Antibody replacements against an IraD/Gp25-like domain-containing protein

Target, an IraD/Gp25-like domain-containing protein from Spirochaetota: MRDIRVGENDLVFNYSDFASVEGKDLLVQSLVRRLMTVKGSLFYAPEFGSRLYQFIQAGIDSLVLDSVKAEIIETVESFNSVVPETVKCSVSYQVPDIITAEVSFYFYGLDDLVRLGIVIGREVSAEVL

Starting Fv, with heavy (HC) and light (LC) chains each numbered sequentially: VH: QVQLQESGPGLVAPSQSLSITCTVSGFSLTDYAVNWVRQPPGKGLEWLGMIDVFGDTSYNSALKSRLSISKDNSKSQVFLKMNSLHTDDTARYYCAREGRGQLYYWGQGTTLTVSS VL: DIVLTQSPASLSASVGETVTITCRASGNAKNVLAWYQQKQGKSPQLLVYYSNQLADGVPSRFSGSGSGTQYSLKINSLQPDDFGSYYCQHLSRDAFTFGGGTKLEIK

Here is the predicted structure of the unmutated complex.
Amino acid sequence: MRDIRVGENDLVFNYSDFASVEGKDLLVQSLVRRLMTVKGSLFYAPEFGSRLYQFIQAGIDSLVLDSVKAEIIETVESFNSVVPETVKCSVSYQVPDIITAEVSFYFYGLDDLVRLGIVIGREVSAEVL
Amino acid sequence: QVQLQESGPGLVAPSQSLSITCTVSGFSLTDYAVNWVRQPPGKGLEWLGMIDVFGDTSYNSALKSRLSISKDNSKSQVFLKMNSLHTDDTARYYCAREGRGQLYYWGQGTTLTVSS
Amino acid sequence: DIVLTQSPASLSASVGETVTITCRASGNAKNVLAWYQQKQGKSPQLLVYYSNQLADGVPSRFSGSGSGTQYSLKINSLQPDDFGSYYCQHLSRDAFTFGGGTKLEIK
Repeated sequence: MRDIRVGENDLVFNYSDFASVEGKDLLVQSLVRRLMTVKGSLFYAPEFGSRLYQFIQAGIDSLVLDSVKAEIIETVESFNSVVPETVKCSVSYQVPDIITAEVSFYFYGLDDLVRLGIVIGREVSAEVL
Repeated sequence: QVQLQESGPGLVAPSQSLSITCTVSGFSLTDYAVNWVRQPPGKGLEWLGMIDVFGDTSYNSALKSRLSISKDNSKSQVFLKMNSLHTDDTARYYCAREGRGQLYYWGQGTTLTVSS
Repeated sequence: DIVLTQSPASLSASVGETVTITCRASGNAKNVLAWYQQKQGKSPQLLVYYSNQLADGVPSRFSGSGSGTQYSLKINSLQPDDFGSYYCQHLSRDAFTFGGGTKLEIK
């Protein structure tokens, strides 16, 4: 069973491994990774990631902010665990070429509002707030 | 204990402006959005607008030109302003806390009468 | 914008009967649909959210169902305390929408 991970769809799920990881933290970590990953950069998962990299060092433009907001919302709503229509996003320039965003949303079955901070500067970074 | 309390002028003349304050307790305005809903006498619920955790607002498109919502997180207060009042604006005005895409907690509402 | 159409607009029923109220959305509401009860002179109270989840403290004789554009609230074994108005509600990201309401009168 050395190669039980040859097919990603064939991964053996250990129930105790799932129970040992807090489901919220796992979902948040996965979403943070999706926001920061360049869409198409993973050959085995070409739909994974976001297009936020396209806005790195973008000049001040209200259309850029609208596009960033739409991309963040699309990326967050791509998770089946996210309740659609609960995603709110605020986007602004911090300085001429740095975009900051906050996004909030709910997961199904969880009461707490999730809030993430996103910074688009020389790279895309995301963190839990 | 989550509570919302509306306070307003009660009676206002046509063409004037309305200001209603929603004072909240038991939660932070940085954690929950607040919505405004009105109900004319004998009629259904009409959503007016909301202010989210970021302070961004959205409004009923039919009323947008006359509405303004703001908040003061430190005072736990949300404010509704409506300009150019008509007699059709006579209603009970509610504030309600949004959670998980629905309105869990409502204030008892305050009645506004628009009359000469 | 999604428009919600409730039917019937009014309904009379006897204690012990089962009734169903419907809410049709003009587009896919994605199960982000709630039901509220409003008794005369009181604030609305949440009954159901996400189409079929009972809010805390709501009796199990209430149930919600539906998906897409068609949603229903069912009340089994009506009690005298159930009379009043019922509203469906959907959240689109930037707006709440209420249905027109259903007035439930106990015979």

Every structure and binding outcome here is computed, and none comes from an experiment.

1. Does HC G99W + HC R100L compromise binding? In the starting design's CDR-H3, HC G99 grazes target Y106, while HC R100 rests against Y106 and forms a salt bridge with target D111. Prediction: Yes, severely. The variant cannot be placed reliably on the target. Leucine cannot pair with a carboxylate and tryptophan may crowd the loop, so either could be responsible.

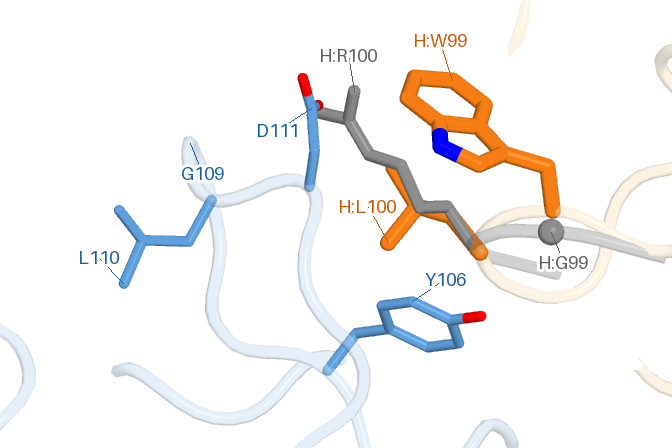
HC G99W + HC R100L overlaid on the earlier pose near target Y106 and D111, with old side chains gray, new ones orange and target residues blue. Here and below, any dashes link polar atoms that lie close in one sampled model; a bond that most other predictions lack is treated as absent in the text.

2. Is binding preserved, improved or reduced following HC F54Y + HC D56S + HC G99T + LC R93N? HC F54 covers target K88 to S90 and E102 to S104. HC D56 brushes target C89 and S90, and HC G99 target Y106. LC R93 contacts target I73 and V87, pairs with E77 and hydrogen-bonds to E85, V87 and K88. Prediction: Greatly reduced relative to the start. No dependable pose emerges. Asparagine is probably too short to span the arginine's site, though its effect is not isolated.

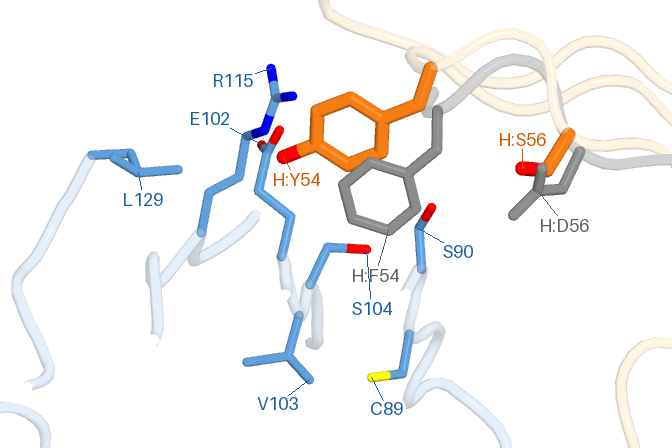
HC F54Y + HC D56S overlaid on the earlier pose near target C89, S90 and E102 to S104.

3. Does HC D31S + HC G99P favour binding or disfavour it? The old residues lightly touch target L113 and Y106, respectively. Prediction: Strongly disfavours it, so the start is kept. Those light contacts persist and proline also skims target D111, but HC R100 stops resting on target Y106. Replacing flexible glycine with proline may restrict how the loop presents that arginine.

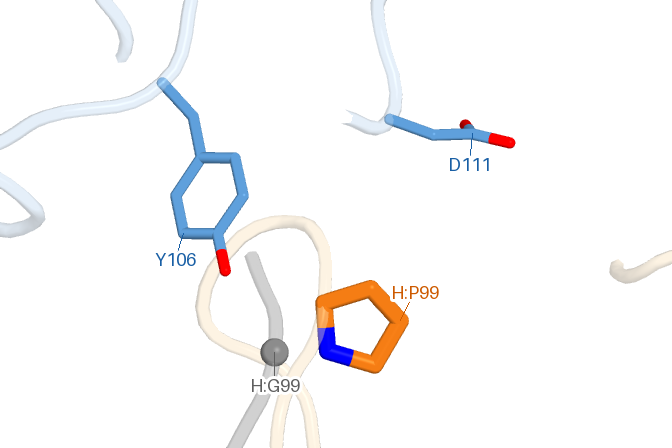
HC G99P beside target Y106 and D111.

4. Is HC T30D + HC V53A + HC D56S + LC D94E affinity-enhancing, affinity-reducing or neutral? The HC T30 backbone hydrogen-bonds to target R115, and HC V53 lies against target L113. HC D56 grazes target C89 and S90, and LC D94 target K88. Prediction: Strongly affinity-reducing against the start. The backbone bond survives and HC D31 gains a salt bridge to target R115, but alanine scarcely reaches L113, and HC S56 and LC E94 make no lasting contact. HC F54 also leaves target K88 to S90. Poorer hydrophobic cover of L113 may contribute.

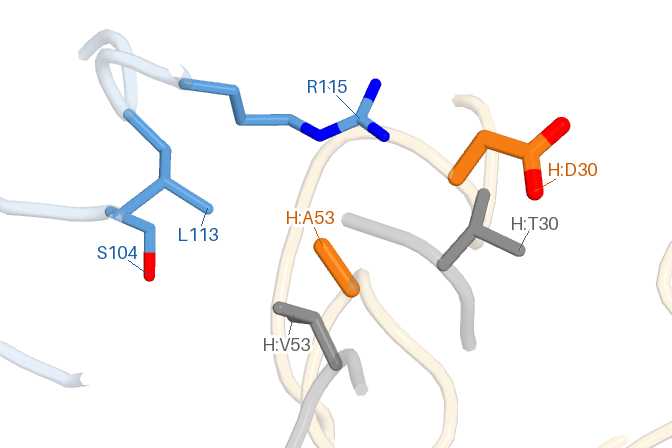
HC T30D + HC V53A near target S104, L113 and R115.

5. How does HC A33D + HC G99R + HC Q102A + LC R93Y affect the thermodynamic favourability of binding? HC A33 and HC Q102 have no stable contacts, HC G99 brushes target Y106, and LC R93 reaches from target E85 and V87 to helix residues I73 and E77. Prediction: It goes up, making this the best design so far. HC D33 forms a salt bridge with target K88, HC R99 lies against target Y106, and HC A102 stays unengaged. LC Y93 covers target I73, E77, E85 and V87, hydrogen-bonding to E77. Elsewhere, HC D31 pairs with target R115, and HC M50 meets target K88 as HC F54 leaves it. Charge matching and fuller packing plausibly share the credit.

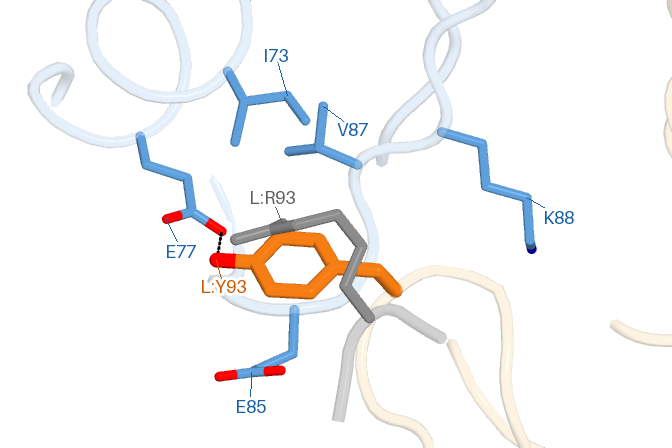
LC R93Y among target I73, E77, E85 and V87.

6. Does HC F54R + HC D56V + HC R100Y + LC K30H compromise binding? HC F54 now covers target E102 to S104, R115 and L129, and HC D56 hydrogen-bonds to target S90. HC R100 and LC K30 pair with target D111 and E85, respectively. Prediction: Yes, it falls far below the best design so far. The antibody adopts another pose, with HC Y100 on target P96 and LC H30 against target S62, L65 and D66, while HC R54 and HC V56 find no steady partner. Removing several anchors together probably undermines the original arrangement.

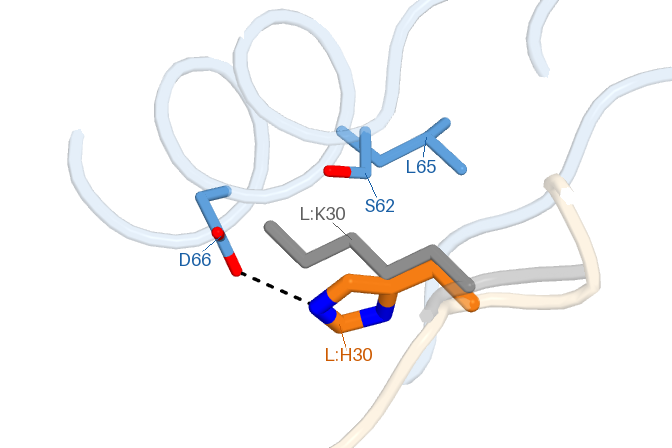
LC K30H near target S62, L65 and D66, with the old binder overlaid on the new pose.

7. Is binding preserved, improved or reduced following HC F54S + LC K30S + LC V32M + LC Y50F? HC F54 sits over the target's E102 to S104 strand. Along a target loop, LC K30 contacts P84 and E85, LC V32 meets E85, and LC Y50 meets V83. Prediction: Sharply reduced. No trustworthy complex is modelled. Serines supply neither a broad aromatic face nor a positive charge, which may explain the decline.

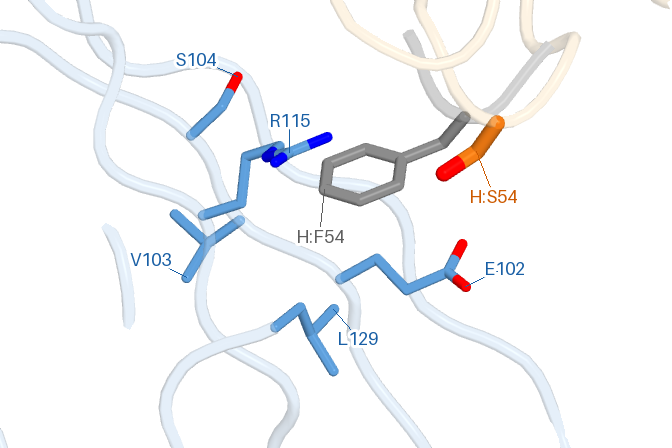
HC F54S overlaid on the earlier pose near target E102 to S104, R115 and L129.

8. Does HC D52E + LC K30Y favour binding or disfavour it? HC D52 just reaches target K88, while LC K30 lies along target P84 and forms a salt bridge with E85. Prediction: Disfavours it heavily. HC E52 settles against target K88, and tyrosine keeps contact with target P84 and E85 but cannot form the salt bridge. HC V53 also loses target R115. Packing alone seems a poor substitute for positive charge at LC 30.

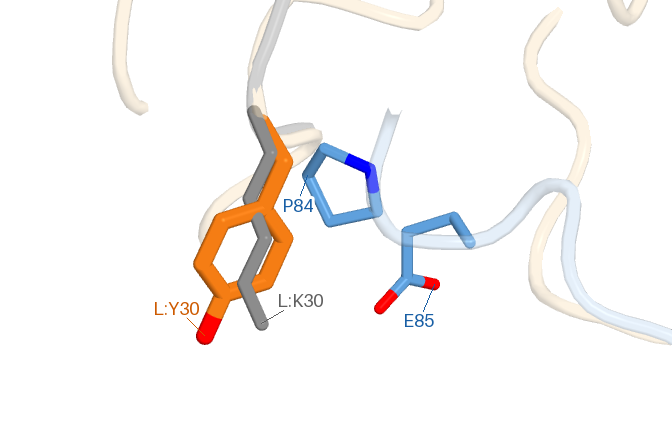
LC K30Y beside target P84 and E85.

9. Is HC D33T + LC D94E affinity-enhancing, affinity-reducing or neutral? HC D33 forms a salt bridge with target K88, which LC D94 only skims. Prediction: Strongly affinity-reducing. Threonine hardly engages K88, and both HC V53 and HC F54 lose target R115. LC E94 gains a salt bridge to target K69, apparently too little to offset these losses.

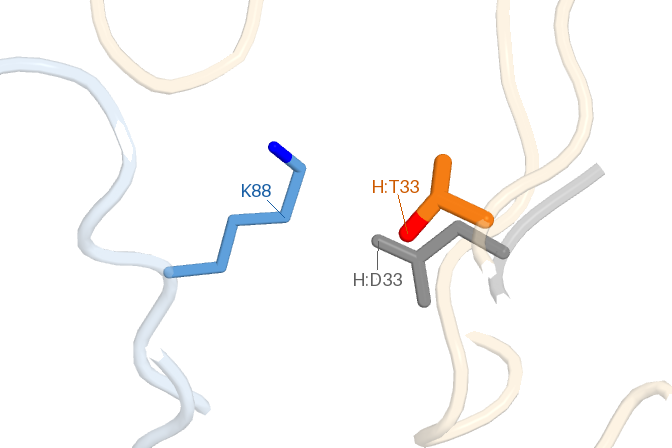
HC D33T beside target K88.

10. How does HC R99I + LC S92R affect the thermodynamic favourability of binding? HC R99 rests on target Y106, and LC S92 hydrogen-bonds to target E85. Prediction: It goes down. Isoleucine contacts target D111 instead of Y106, while LC R92 forms a salt bridge with target E85. Putting a branched, nonpolar side chain beside an acid may cost more than the new charge pair returns.

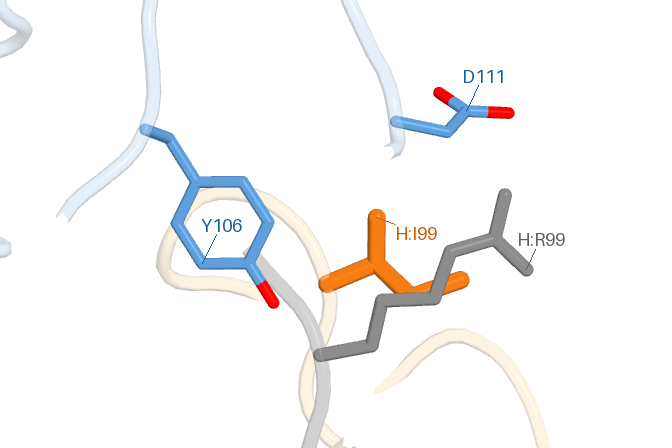
HC R99I near target Y106 and D111.

11. Does HC D33F + HC F54L + HC R99Y + LC Y93F compromise binding? HC D33 pairs with target K88, HC F54 covers target E102 to S104, HC R99 meets target Y106, and LC Y93 hydrogen-bonds to target E77. Prediction: Yes, by a wide margin. The pose is too uncertain to read contacts from. The new phenylalanines lack the charge that suits K88 and the hydroxyl that suits E77, both plausible costs.

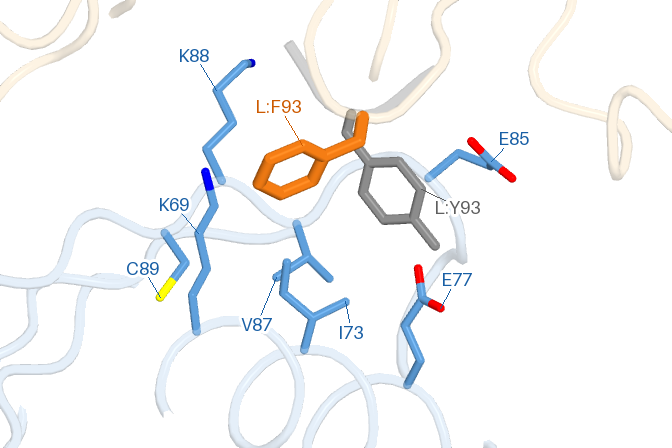
LC Y93F overlaid on the earlier pose near target I73, E77, E85 and V87.

12. Is binding preserved, improved or reduced following HC D52G + HC E98A? HC D52 brushes target K88, and HC E98 forms a salt bridge with it. Prediction: Greatly reduced. The antibody has no well-defined placement. Removing both acids probably leaves that lysine poorly compensated, and glycine may also loosen CDR-H2.

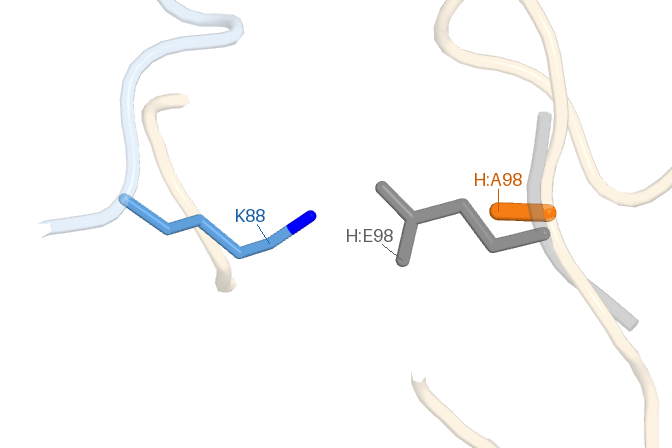
HC E98A overlaid on the earlier pose beside target K88.

13. Does HC D52L + LC S92H favour binding or disfavour it? HC D52 makes only glancing contact with target K88, and LC S92 hydrogen-bonds to target E85. Prediction: Favours it, and both replacements join the best design so far. Leucine lies against K88, and histidine retains the bond to E85. LC L91 gains target T86, HC Y32 takes over target L113 from HC V53, and HC F54 loses target S104 and R115. With HC D33 and HC E98 available to balance the lysine's charge, covering its hydrocarbon stem may be more useful than another acid.

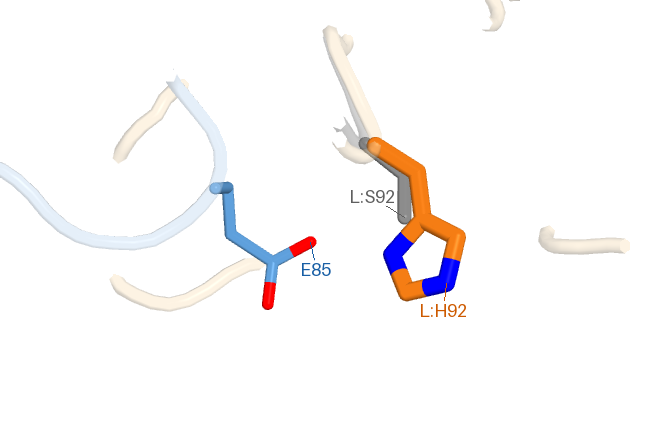
LC S92H beside target E85.

14. Is HC D31N + HC Y104D affinity-enhancing, affinity-reducing or neutral? HC D31 forms a salt bridge with target R115, while HC Y104 has no persistent target contact. Prediction: Affinity-enhancing, and both are carried forward. Asparagine only grazes target L113 and R115, and HC D104 stays unengaged. HC V53 reclaims target L113 from HC Y32, HC F54 regains target S104, and LC H92 nestles against target E85. The replaced residues' own contacts do not explain the gain, which may be indirect.

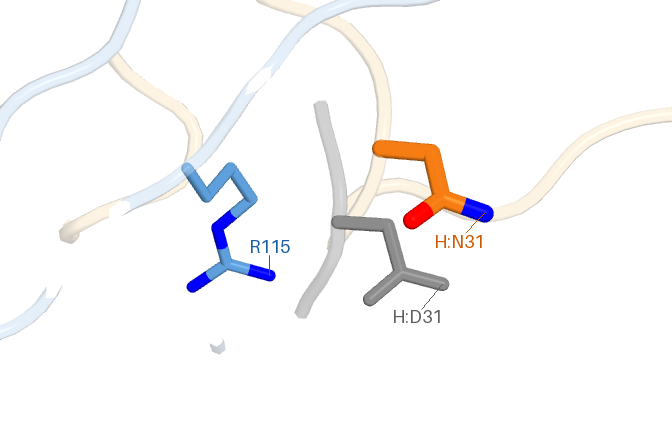
HC D31N beside target R115.

15. How does HC E98D + HC R100L + LC H90K + LC Y93E affect the thermodynamic favourability of binding? HC E98 and HC R100 pair with target K88 and D111, respectively. LC H90 touches target E85, and LC Y93 covers target I73, E77, E85 and V87. Prediction: It drops steeply. HC D98 keeps its salt bridge and LC K90 adds one to target E85. However, HC L100 holds target Y106 without D111, and LC E93 disengages, perhaps repelled by the target's nearby glutamates. These losses likely outweigh the gains.

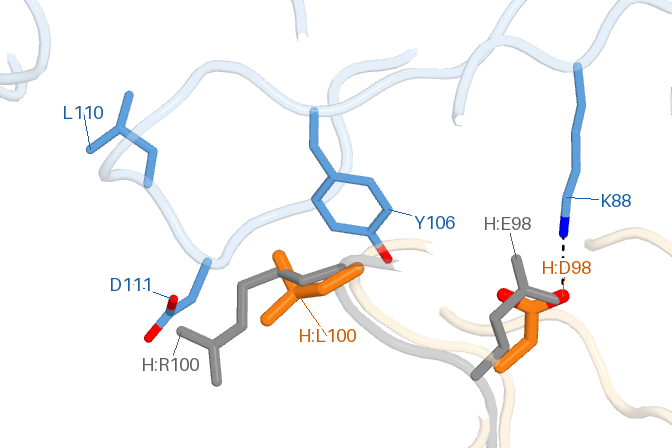
HC E98D + HC R100L near target K88, Y106 and D111.

16. Does HC T30D + HC V53P + HC R99Y + HC R100G compromise binding? The HC T30 backbone bonds to target R115, and HC V53 contacts target L113 and R115. Both arginines now rest on target Y106 and pair with D111. Prediction: Yes, substantially. The backbone bond remains, and tyrosine contacts target Y106 and D111 while hydrogen-bonding to the L110 backbone. Proline and glycine make only faint contact. Losing positive charge around D111 and packing at L113 probably contributes.

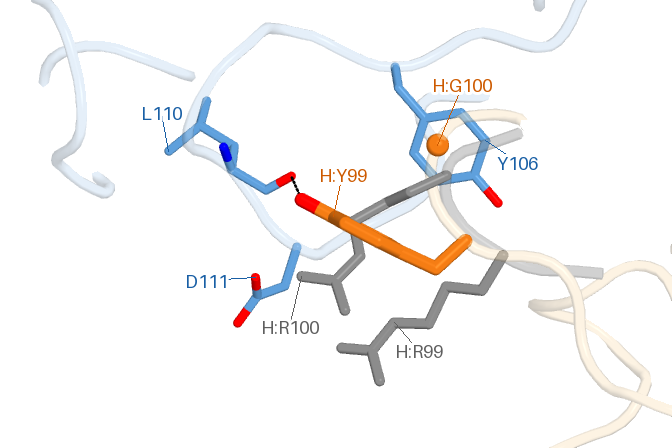
HC R99Y + HC R100G near target Y106, L110 and D111.

The best design overall comes from trial 14 and is predicted to bind far better than the start, with a confidently modelled interface. It carries HC D31N + A33D + D52L + G99R + Q102A + Y104D and LC S92H + R93Y.

Final sequence: VH: QVQLQESGPGLVAPSQSLSITCTVSGFSLTNYDVNWVRQPPGKGLEWLGMILVFGDTSYNSALKSRLSISKDNSKSQVFLKMNSLHTDDTARYYCARERRGALDYWGQGTTLTVSS VL: DIVLTQSPASLSASVGETVTITCRASGNAKNVLAWYQQKQGKSPQLLVYYSNQLADGVPSRFSGSGSGTQYSLKINSLQPDDFGSYYCQHLHYDAFTFGGGTKLEIK

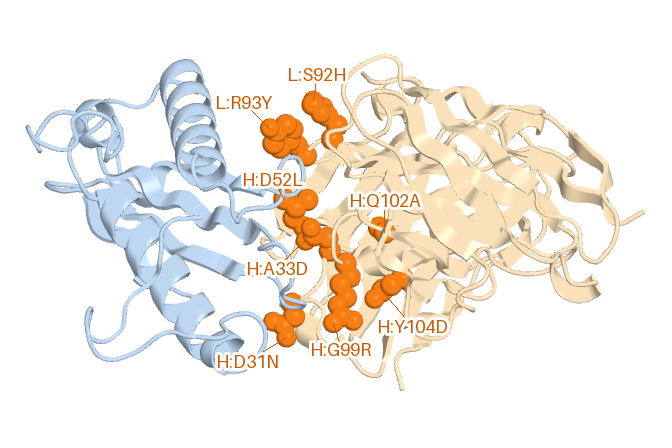
The final complex, with the target pale blue, the binder pale orange and side chains that differ from the start as orange spheres.

What does this target want? Because replacements always come in groups, individual preferences are inferences. The predictions favour local charge matching: acids at HC 33 and HC 98 for target K88, arginines at HC 99 and HC 100 for target Y106 and D111, and lysine at LC 30 for target E85, supported by a hydrogen-bonding residue such as LC H92.

They also favour close packing around those charges: HC M50 and HC L52 along target K88, HC V53 against target L113 and R115, and HC F54 across the target's E102 to S104 strand. At LC 93, tyrosine offers both a ring for target I73 and V87 and a hydroxyl for E77.

The predictions argue against removing these charge partners, shrinking HC 53 or HC 54, placing proline at HC 53 or HC 99, or putting an acid at LC 93. They reward an added salt bridge only where the main anchors also survive.